# Designing a nanobody against a TnsA endonuclease C-terminal domain-containing protein

The target, from Bacillales: MTELEIPKTLTRNISYIHDYYDIQQYDAFQNINSQTIEDLALELLKRVIDKDRSIREITSLFDKEVHLPFGSGMTLFYHLLAQNIIQIDMLKPLNVEETMVIQTL

The starting nanobody, numbered sequentially along its chain: QVQLVESGGGLVQAGGSLRLSCAASGSTSPFYRMGWYRQAPGKQRELVAAILLSGNIRYADSVKGRFTLSRDNAKNTVYLQMNSLKPEDTAVYYCNVQTRDEYWGQGTQVTVSS

Modelled complex:
């Protein structure tokens, strides 16, 4: 990634993740209160620190375990990023198909 | 359709105890949160206690140490054990459950006399 491409990647990642700050705009969560959403997000957090699986795998298994529509766990993952509860290298493209280096505060 | 059956309210003297029960049925989804809110005349409805899918329990500061929430997962039932009751605990107590949607009970009156 060149010096000229780093600002574009960072800006794209920030803009993409920002859409997940208001998670109740998404159909799966519009009728779930914020306290319950935060509890579900923390349950997902426990699983994303497992470095043996990709984020795609973790969130797909999570959706089945908690009986949420497909994609709900991925939405919660980006919500955790938007809230700065978890952090990733924002200078690189997001790659949920492989294991990620994830830091918690 | 989720159905909630509340029981256990009534009149009790200060220092006494009551146990509230709420049985939930009719959901194909897990109950992500189950608990109790209360509303005194002229006041806003407030959380009393809730148990979350994680097993974490949250209490209002005013009831910590006096009230205990528990859940029987086999029966989808939550119990609120209310000890050391005070006149300030007088309110209508509402069972509240969260699946993908939120549901409220009809409410049960708890009255604590001096």
């Amino acid at each position: 990634m060149t010096e000229l491409e780093i600002p574009k990647t960072l800006t794209r990642n920030i803009s993409y993740i920002h859409d997940y700050y208001d998670i109740q705009q998404y159909d799966a969560f519009q009728n779930i209160n914020s306290q319950t959403i935060e509890d579900l997000a923390l349950e997902l957090l426990k699983r994303v620190i497992d470095k043996d699986r990709s984020i795609r795998e973790i969130t797909s298994l999570f959706d089945k375990e908690v009986h949420l529509p497909f994609g709900s766990g991925m939405t919660l993952f980006y919500h955790l990023l938007a809230q700065n509860i978890i952090q990733i290298d924002m200078l690189k493209p997001l790659n949920v198909e492989e294991t990620m280096v994830i830091q918690t505060l | 359709q989720v159905q909630l059956v509340e029981s256990g309210g009534g009149l009790v003297q200060a220092g006494g105890s009551l146990r509230l029960s709420c049985a939930a049925s009719g959901s194909t989804s897990p109950f992500y949160r189950m608990g109790w809110y209360r509303q005194a005349p002229g006041k806003q409805r407030e959380l009393v206690a809730a148990i979350l899918l994680s097993g974490n329990i949250r209490y209002a500061d005013s009831v910590k140490g006096r009230f205990t929430l528990s859940r029987d997962n086999a029966k989808n039932t939550v119990y609120l054990q209310m000890n050391s009751l005070k006149p300030e605990d007088t309110a209508v107590y509402y069972c509240n459950v969260q699946t993908r949607d939120e549901y409220w009970g009809q409410g049960t009156q708890v009255t604590v006399s001096s």

All structures and outcomes here are computed predictions, not measurements.

## Round 1

Do L to M at position 53 and R to F at position 58 weaken binding? Yes, the predicted interaction weakens greatly.

In the binder's CDR2, L53 makes a backbone hydrogen bond to target D39, while R58 grazes target Q35. The variant cannot be placed reliably, so contacts cannot show which change is responsible.

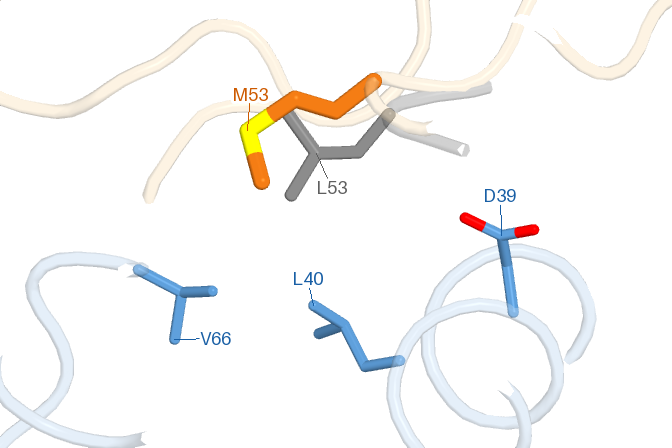
L to M at position 53, overlaid on the earlier pose near target D39, L40 and V66, with the old side chain gray, the new one orange and target residues blue. Dashes in these pictures mark polar contacts in a single prediction; the text follows the consensus of the predictions, so the two can differ.

## Round 2

Would a variant with L to I at position 52, N to T at 56, R to H at 58 and D to N at 101 beat the working design? Most likely, yes, and it becomes the new working design.

Binder I52 keeps leucine's contact with target D39, and N101 keeps aspartate's hydrogen bond to target N31. T56 loses a faint contact with D39, while H58 brushes D39 instead of Q35. The gains appear at unchanged binder residues: R33 forms a salt bridge with D39, and S54 hydrogen-bonds to target E43. Better pairing with these acidic residues plausibly helps, though no single change can take the credit.

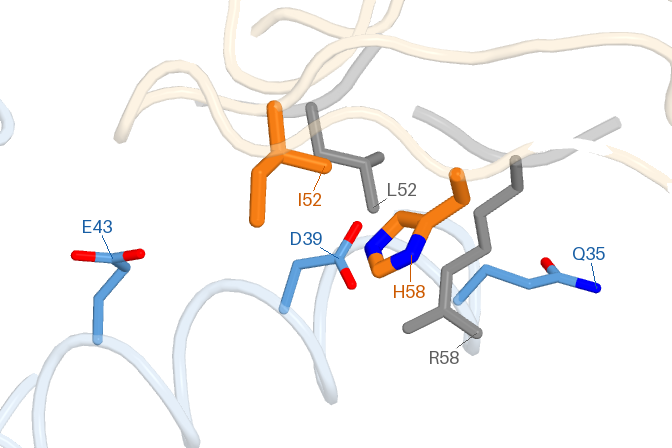
L to I at position 52 and R to H at 58, near target Q35, D39 and E43.

## Round 3

How do S to W at position 54 and Q to T at 98 look for binding? Very poor; predicted binding deteriorates sharply.

Binder Q98, in CDR3, hydrogen-bonds to target N31 and N33 and rests against target I32 and T36. Threonine may be too short for this network, and tryptophan may not fit where serine meets E43. Without a dependable pose, both explanations remain inferences.

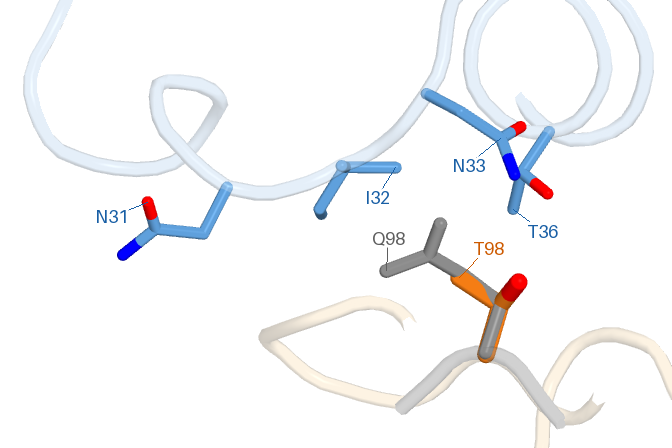
Q to T at position 98, overlaid on the earlier pose near target N31, I32, N33 and T36.

## Round 4

Do S to K at position 29, P to N at 30, Y to V at 32 and R to Y at 33 weaken the interaction? Yes, severely, according to the model, which finds no convincing complex.

In the working design's CDR1, S29 skims target H67, P30 lies against V66 and H67, and Y32 contacts T36, L40, V66 and L68 while hydrogen-bonding to the backbone of V66 and H67. Disturbing all this and removing R33's salt bridge may be too much at once.

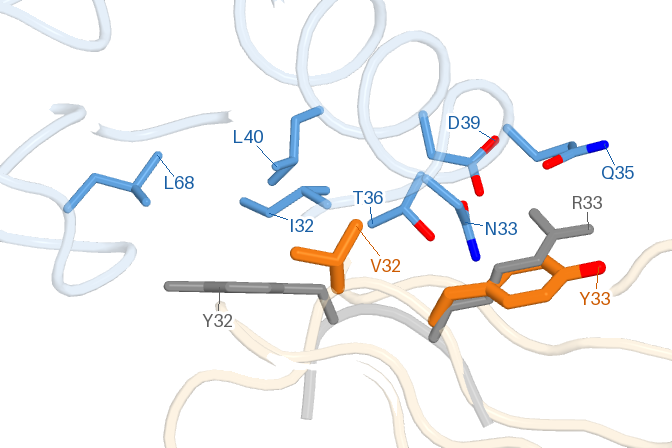
Y to V at position 32 and R to Y at 33, overlaid on the earlier pose near target T36, D39, L40 and L68.

## Round 5

With S to N at position 29 and Y to S at 32, would the binder outperform the working design? Probably not; it is predicted to fall far short.

No trustworthy pose emerges. Binder S29 has little contact to lose, so the likelier cause is small, polar serine failing to cover target L40, V66 and L68 as tyrosine does.

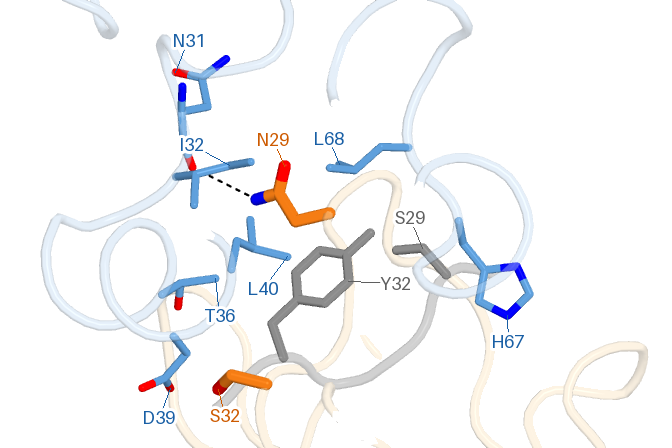
Y to S at position 32 and S to N at 29, near target L40, H67 and L68.

## Round 6

What is the outlook for P to K at position 30, Y to Q at 32, R to H at 33 and S to H at 54? Poor; computed binding drops steeply.

Polar side chains replace two binder residues that cover hydrophobic target surface, and the partners of target D39 and E43 both change. Any of these could matter, and the model cannot settle on a placement.

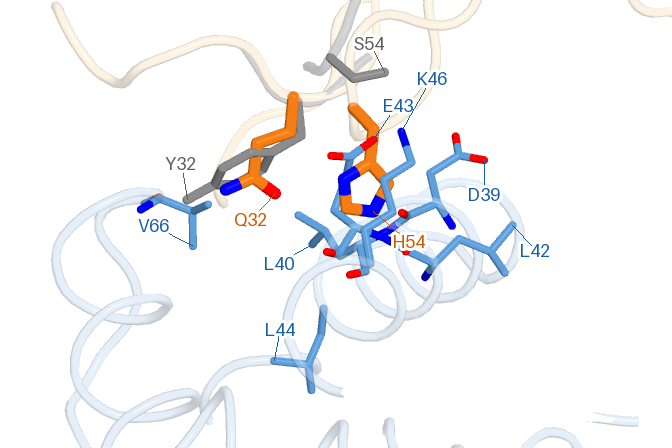
Y to Q at position 32 and S to H at 54, overlaid on the earlier pose near target D39, L40, E43 and V66.

## Round 7

Do P to V at position 30 and R to Y at 33 loosen the binder's hold? Yes, the predicted loss is large, and the pose becomes uncertain.

Valine lacks proline's backbone constraint beside target V66 and H67. Tyrosine is uncharged and cannot replace arginine's salt bridge to target D39. Either loss could explain the result.

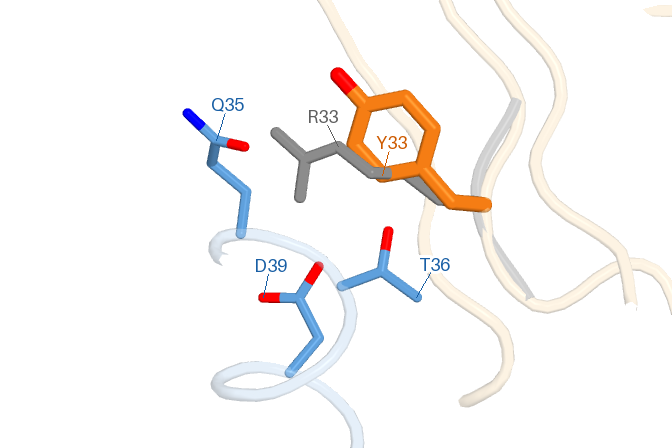
R to Y at position 33, overlaid on the earlier pose near target Q35, T36 and D39.

## Round 8

Would P to K at position 30, S to I at 54, R to F at 100 and E to A at 102 improve on the working design? Probably not; the variant is expected to bind far worse.

Isoleucine and alanine lack the polar groups that binder S54 and E102 offer target E43 and N33. The binder residues touching target H67 and P69, P30 and R100, also change. With no credible pose, these effects cannot be separated.

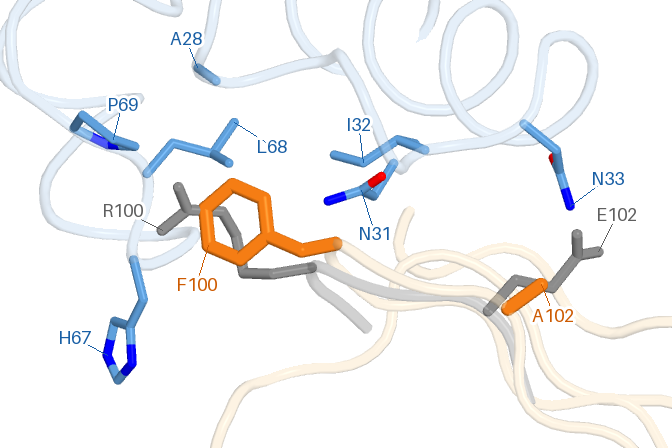
R to F at position 100 and E to A at 102, overlaid on the earlier pose near target N33 and P69.

## Round 9

How does binding fare with Q to Y at position 98 and R to W at 100? Badly; it is predicted to decline sharply.

The variant has no well-defined placement. Tryptophan might suit target P69, which binder R100 touches, but tyrosine probably cannot reproduce the hydrogen bonds from glutamine's amide to target N31 and N33.

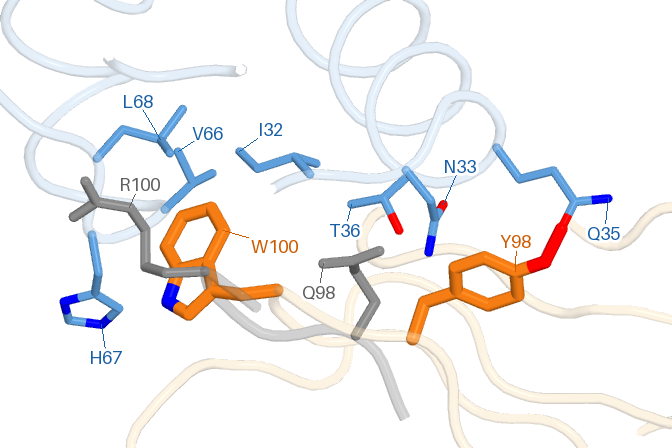
R to W at position 100 and Q to Y at 98, near target I32, N33 and T36.

## Round 10

Do Y to F at position 32, R to Y at 33, N to P at 96 and E to Y at 102 weaken the interaction? Yes, the predicted interaction is weaker.

The binder shifts to another surface. Its F32 meets target I14, I17, H18 and A82, Y33 meets I6 and L10, P96 touches I6, and Y102 grazes T11. These largely hydrophobic contacts apparently do not repay the lost bonds to target D39, N33 and the backbone of V66 and H67.

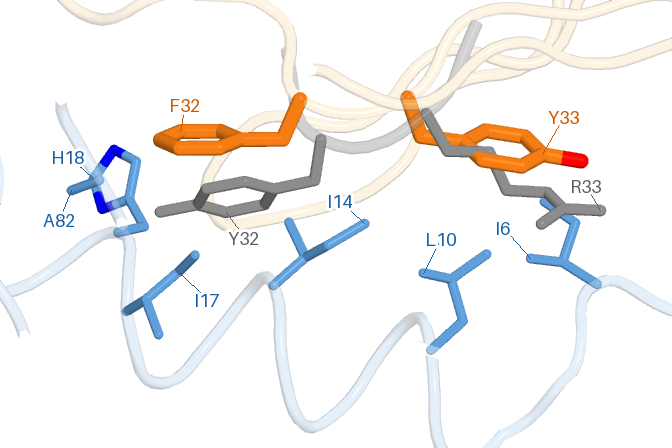
Y to F at position 32 and R to Y at 33, with the old binder overlaid on the new pose near target I6, L10, I14 and I17.

## Round 11

If built with S to T at position 29 and L to A at 53, would the binder beat the working design? Most likely, yes, so both changes carry forward.

Binder T29 has no lasting target contact, and A53 touches target V66 as leucine does. Elsewhere, binder T56 gains a hydrogen bond to E43, R33 reaches Q35, and Y32 picks up target I32 while losing its V66 contact and backbone hydrogen bonds. The smaller alanine may let the binder settle differently.

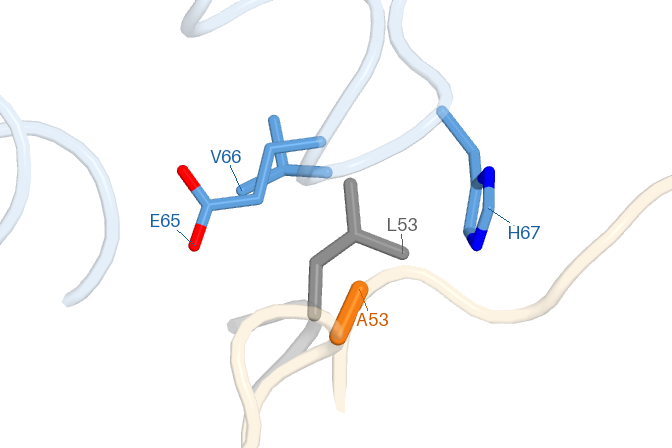
L to A at position 53, with the old binder overlaid on the new pose near target E65, V66 and H67.

## Round 12

How do F to I at position 31 and Y to I at 32 look for binding? Promising: modelled binding improves, and this becomes the working design.

Binder F31 has no steady contact, whereas I31 hydrogen-bonds through its backbone to target H67. Binder I32 contacts target L40, H67 and L68, where tyrosine touches target I32 and L68. A branched hydrophobic side chain plausibly suits this patch. Binder A53 also reaches H67, and S54 gains a backbone hydrogen bond with E65, although I52 leaves D39 and T56 loses some packing against E43.

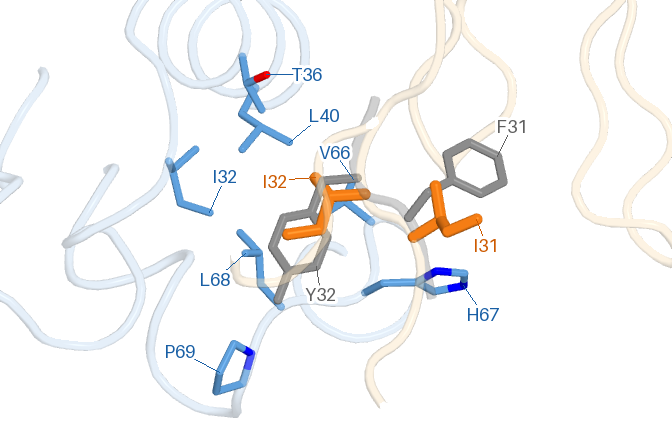
Y to I at position 32 and F to I at 31, near target L40, H67 and L68.

## Round 13

Do A to G at position 53 and E to R at 102 weaken binding? Yes, by a large predicted margin.

Binder A53 sits against target V66 and H67, but glycine only skims them and E65. R102 still touches target N33 but loses glutamate's hydrogen bond. Both losses probably contribute.

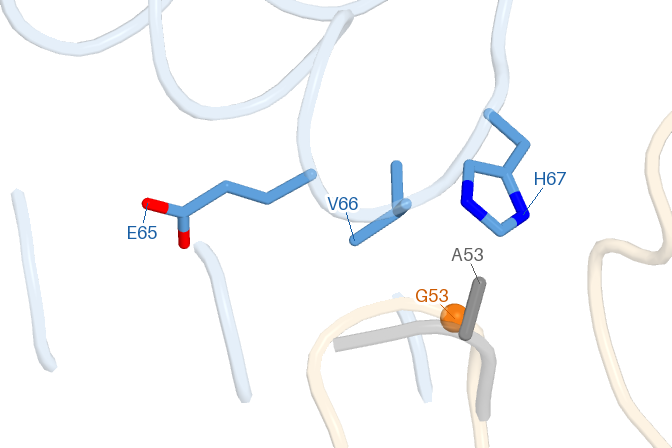
A to G at position 53, near target E65, V66 and H67.

## Round 14

Would R to V at position 33 and R to W at 100 surpass the working design? Probably not; predicted binding falls far behind.

Binder V33 keeps contact with target T36 but loses Q35 and the D39 salt bridge. W100 leans on target P69, where arginine only brushes target N31 and I32. That packing seems too little to offset the lost charge pair.

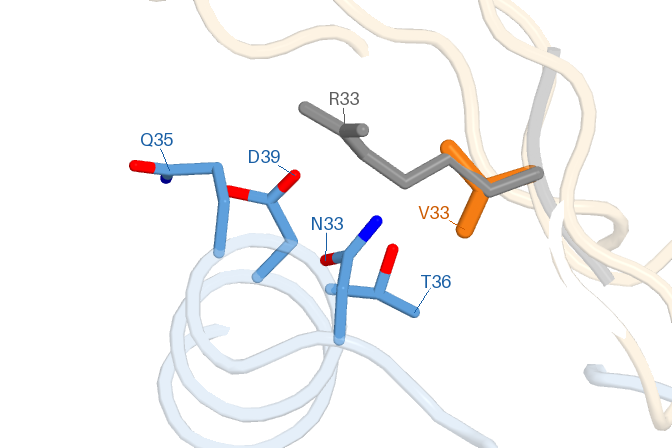
R to V at position 33, near target Q35, T36 and D39.

## Round 15

What do I to F at position 52 and S to G at 54 mean for binding? A setback; computed binding deteriorates.

Binder F52 contacts target D39 and L40 instead of E43. G54 retains the backbone bond to E65 but loses serine's hydrogen bond to E43, and binder T56 loses its own. Binder I32 also leaves L40. New hydrogen bonds from binder H58 to D39 and E43 apparently do not compensate.

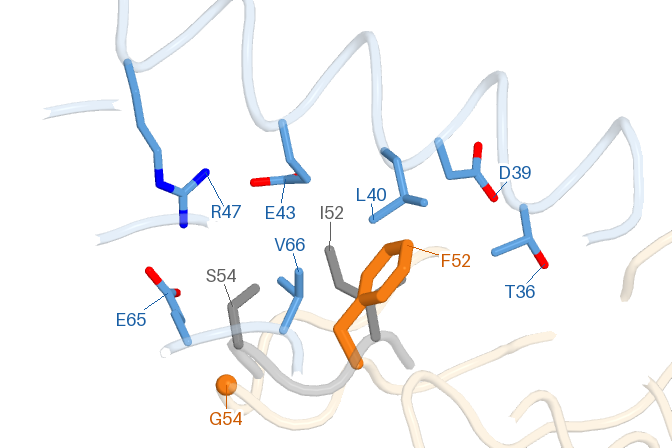
I to F at position 52 and S to G at 54, near target D39, L40, E43 and E65.

## Round 16

Do S to N at position 54 and T to I at 56 weaken the interaction? Yes, the prediction is far weaker.

Binder N54 still hydrogen-bonds to target E43 and touches E65 and V66, but the backbone bond with E65 disappears. I56 lacks threonine's hydroxyl and only grazes E43. Losing these hydrogen bonds likely explains the drop.

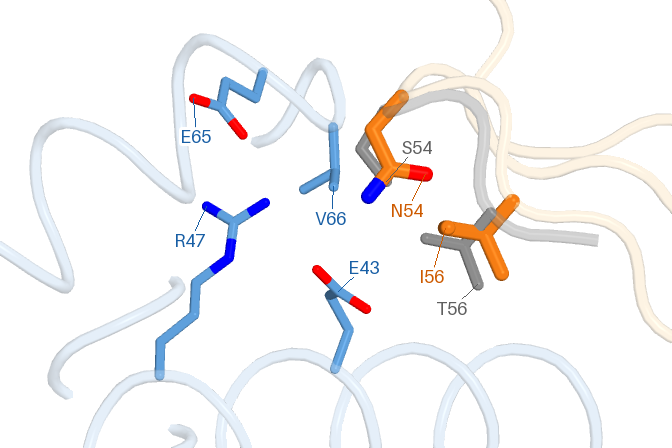
S to N at position 54 and T to I at 56, near target E43, E65 and V66.

## What this target wants from a binder

The best design combines the changes from rounds 2, 11 and 12, with a confidently modelled interface and far better predicted binding than the start: QVQLVESGGGLVQAGGSLRLSCAASGSTTPIIRMGWYRQAPGKQRELVAAIIASGTIHYADSVKGRFTLSRDNAKNTVYLQMNSLKPEDTAVYYCNVQTRNEYWGQGTQVTVSS

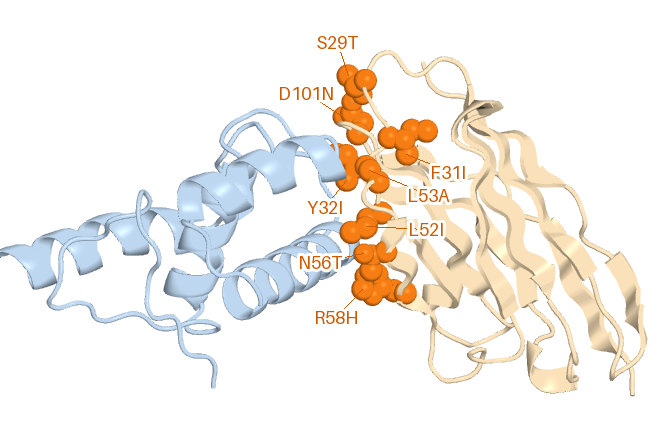
The final complex, with the target pale blue, the binder pale orange and side chains that differ from the start as orange spheres.

Because changes always come in groups, preferences at single positions are inferences.

The predictions favor polar partners for the target's acidic helix face: arginine at binder position 33 for D39, and the small hydroxyl-bearing S54 and T56 for E43. Around target L40, V66, H67 and L68, they favor compact hydrophobic binder residues, namely P30, I32 and A53, supported by backbone hydrogen bonds from binder I31 to H67 and S54 to E65. At target N31 and N33, they favor the hydrogen-bonding side chains of binder Q98, N101 and E102.

The predictions argue against removing the positive charge at binder position 33, placing polar residues at 32, shrinking 53 to glycine, or replacing P30, S54 or Q98. Added aromatic bulk appears to be a poor substitute for these polar contacts.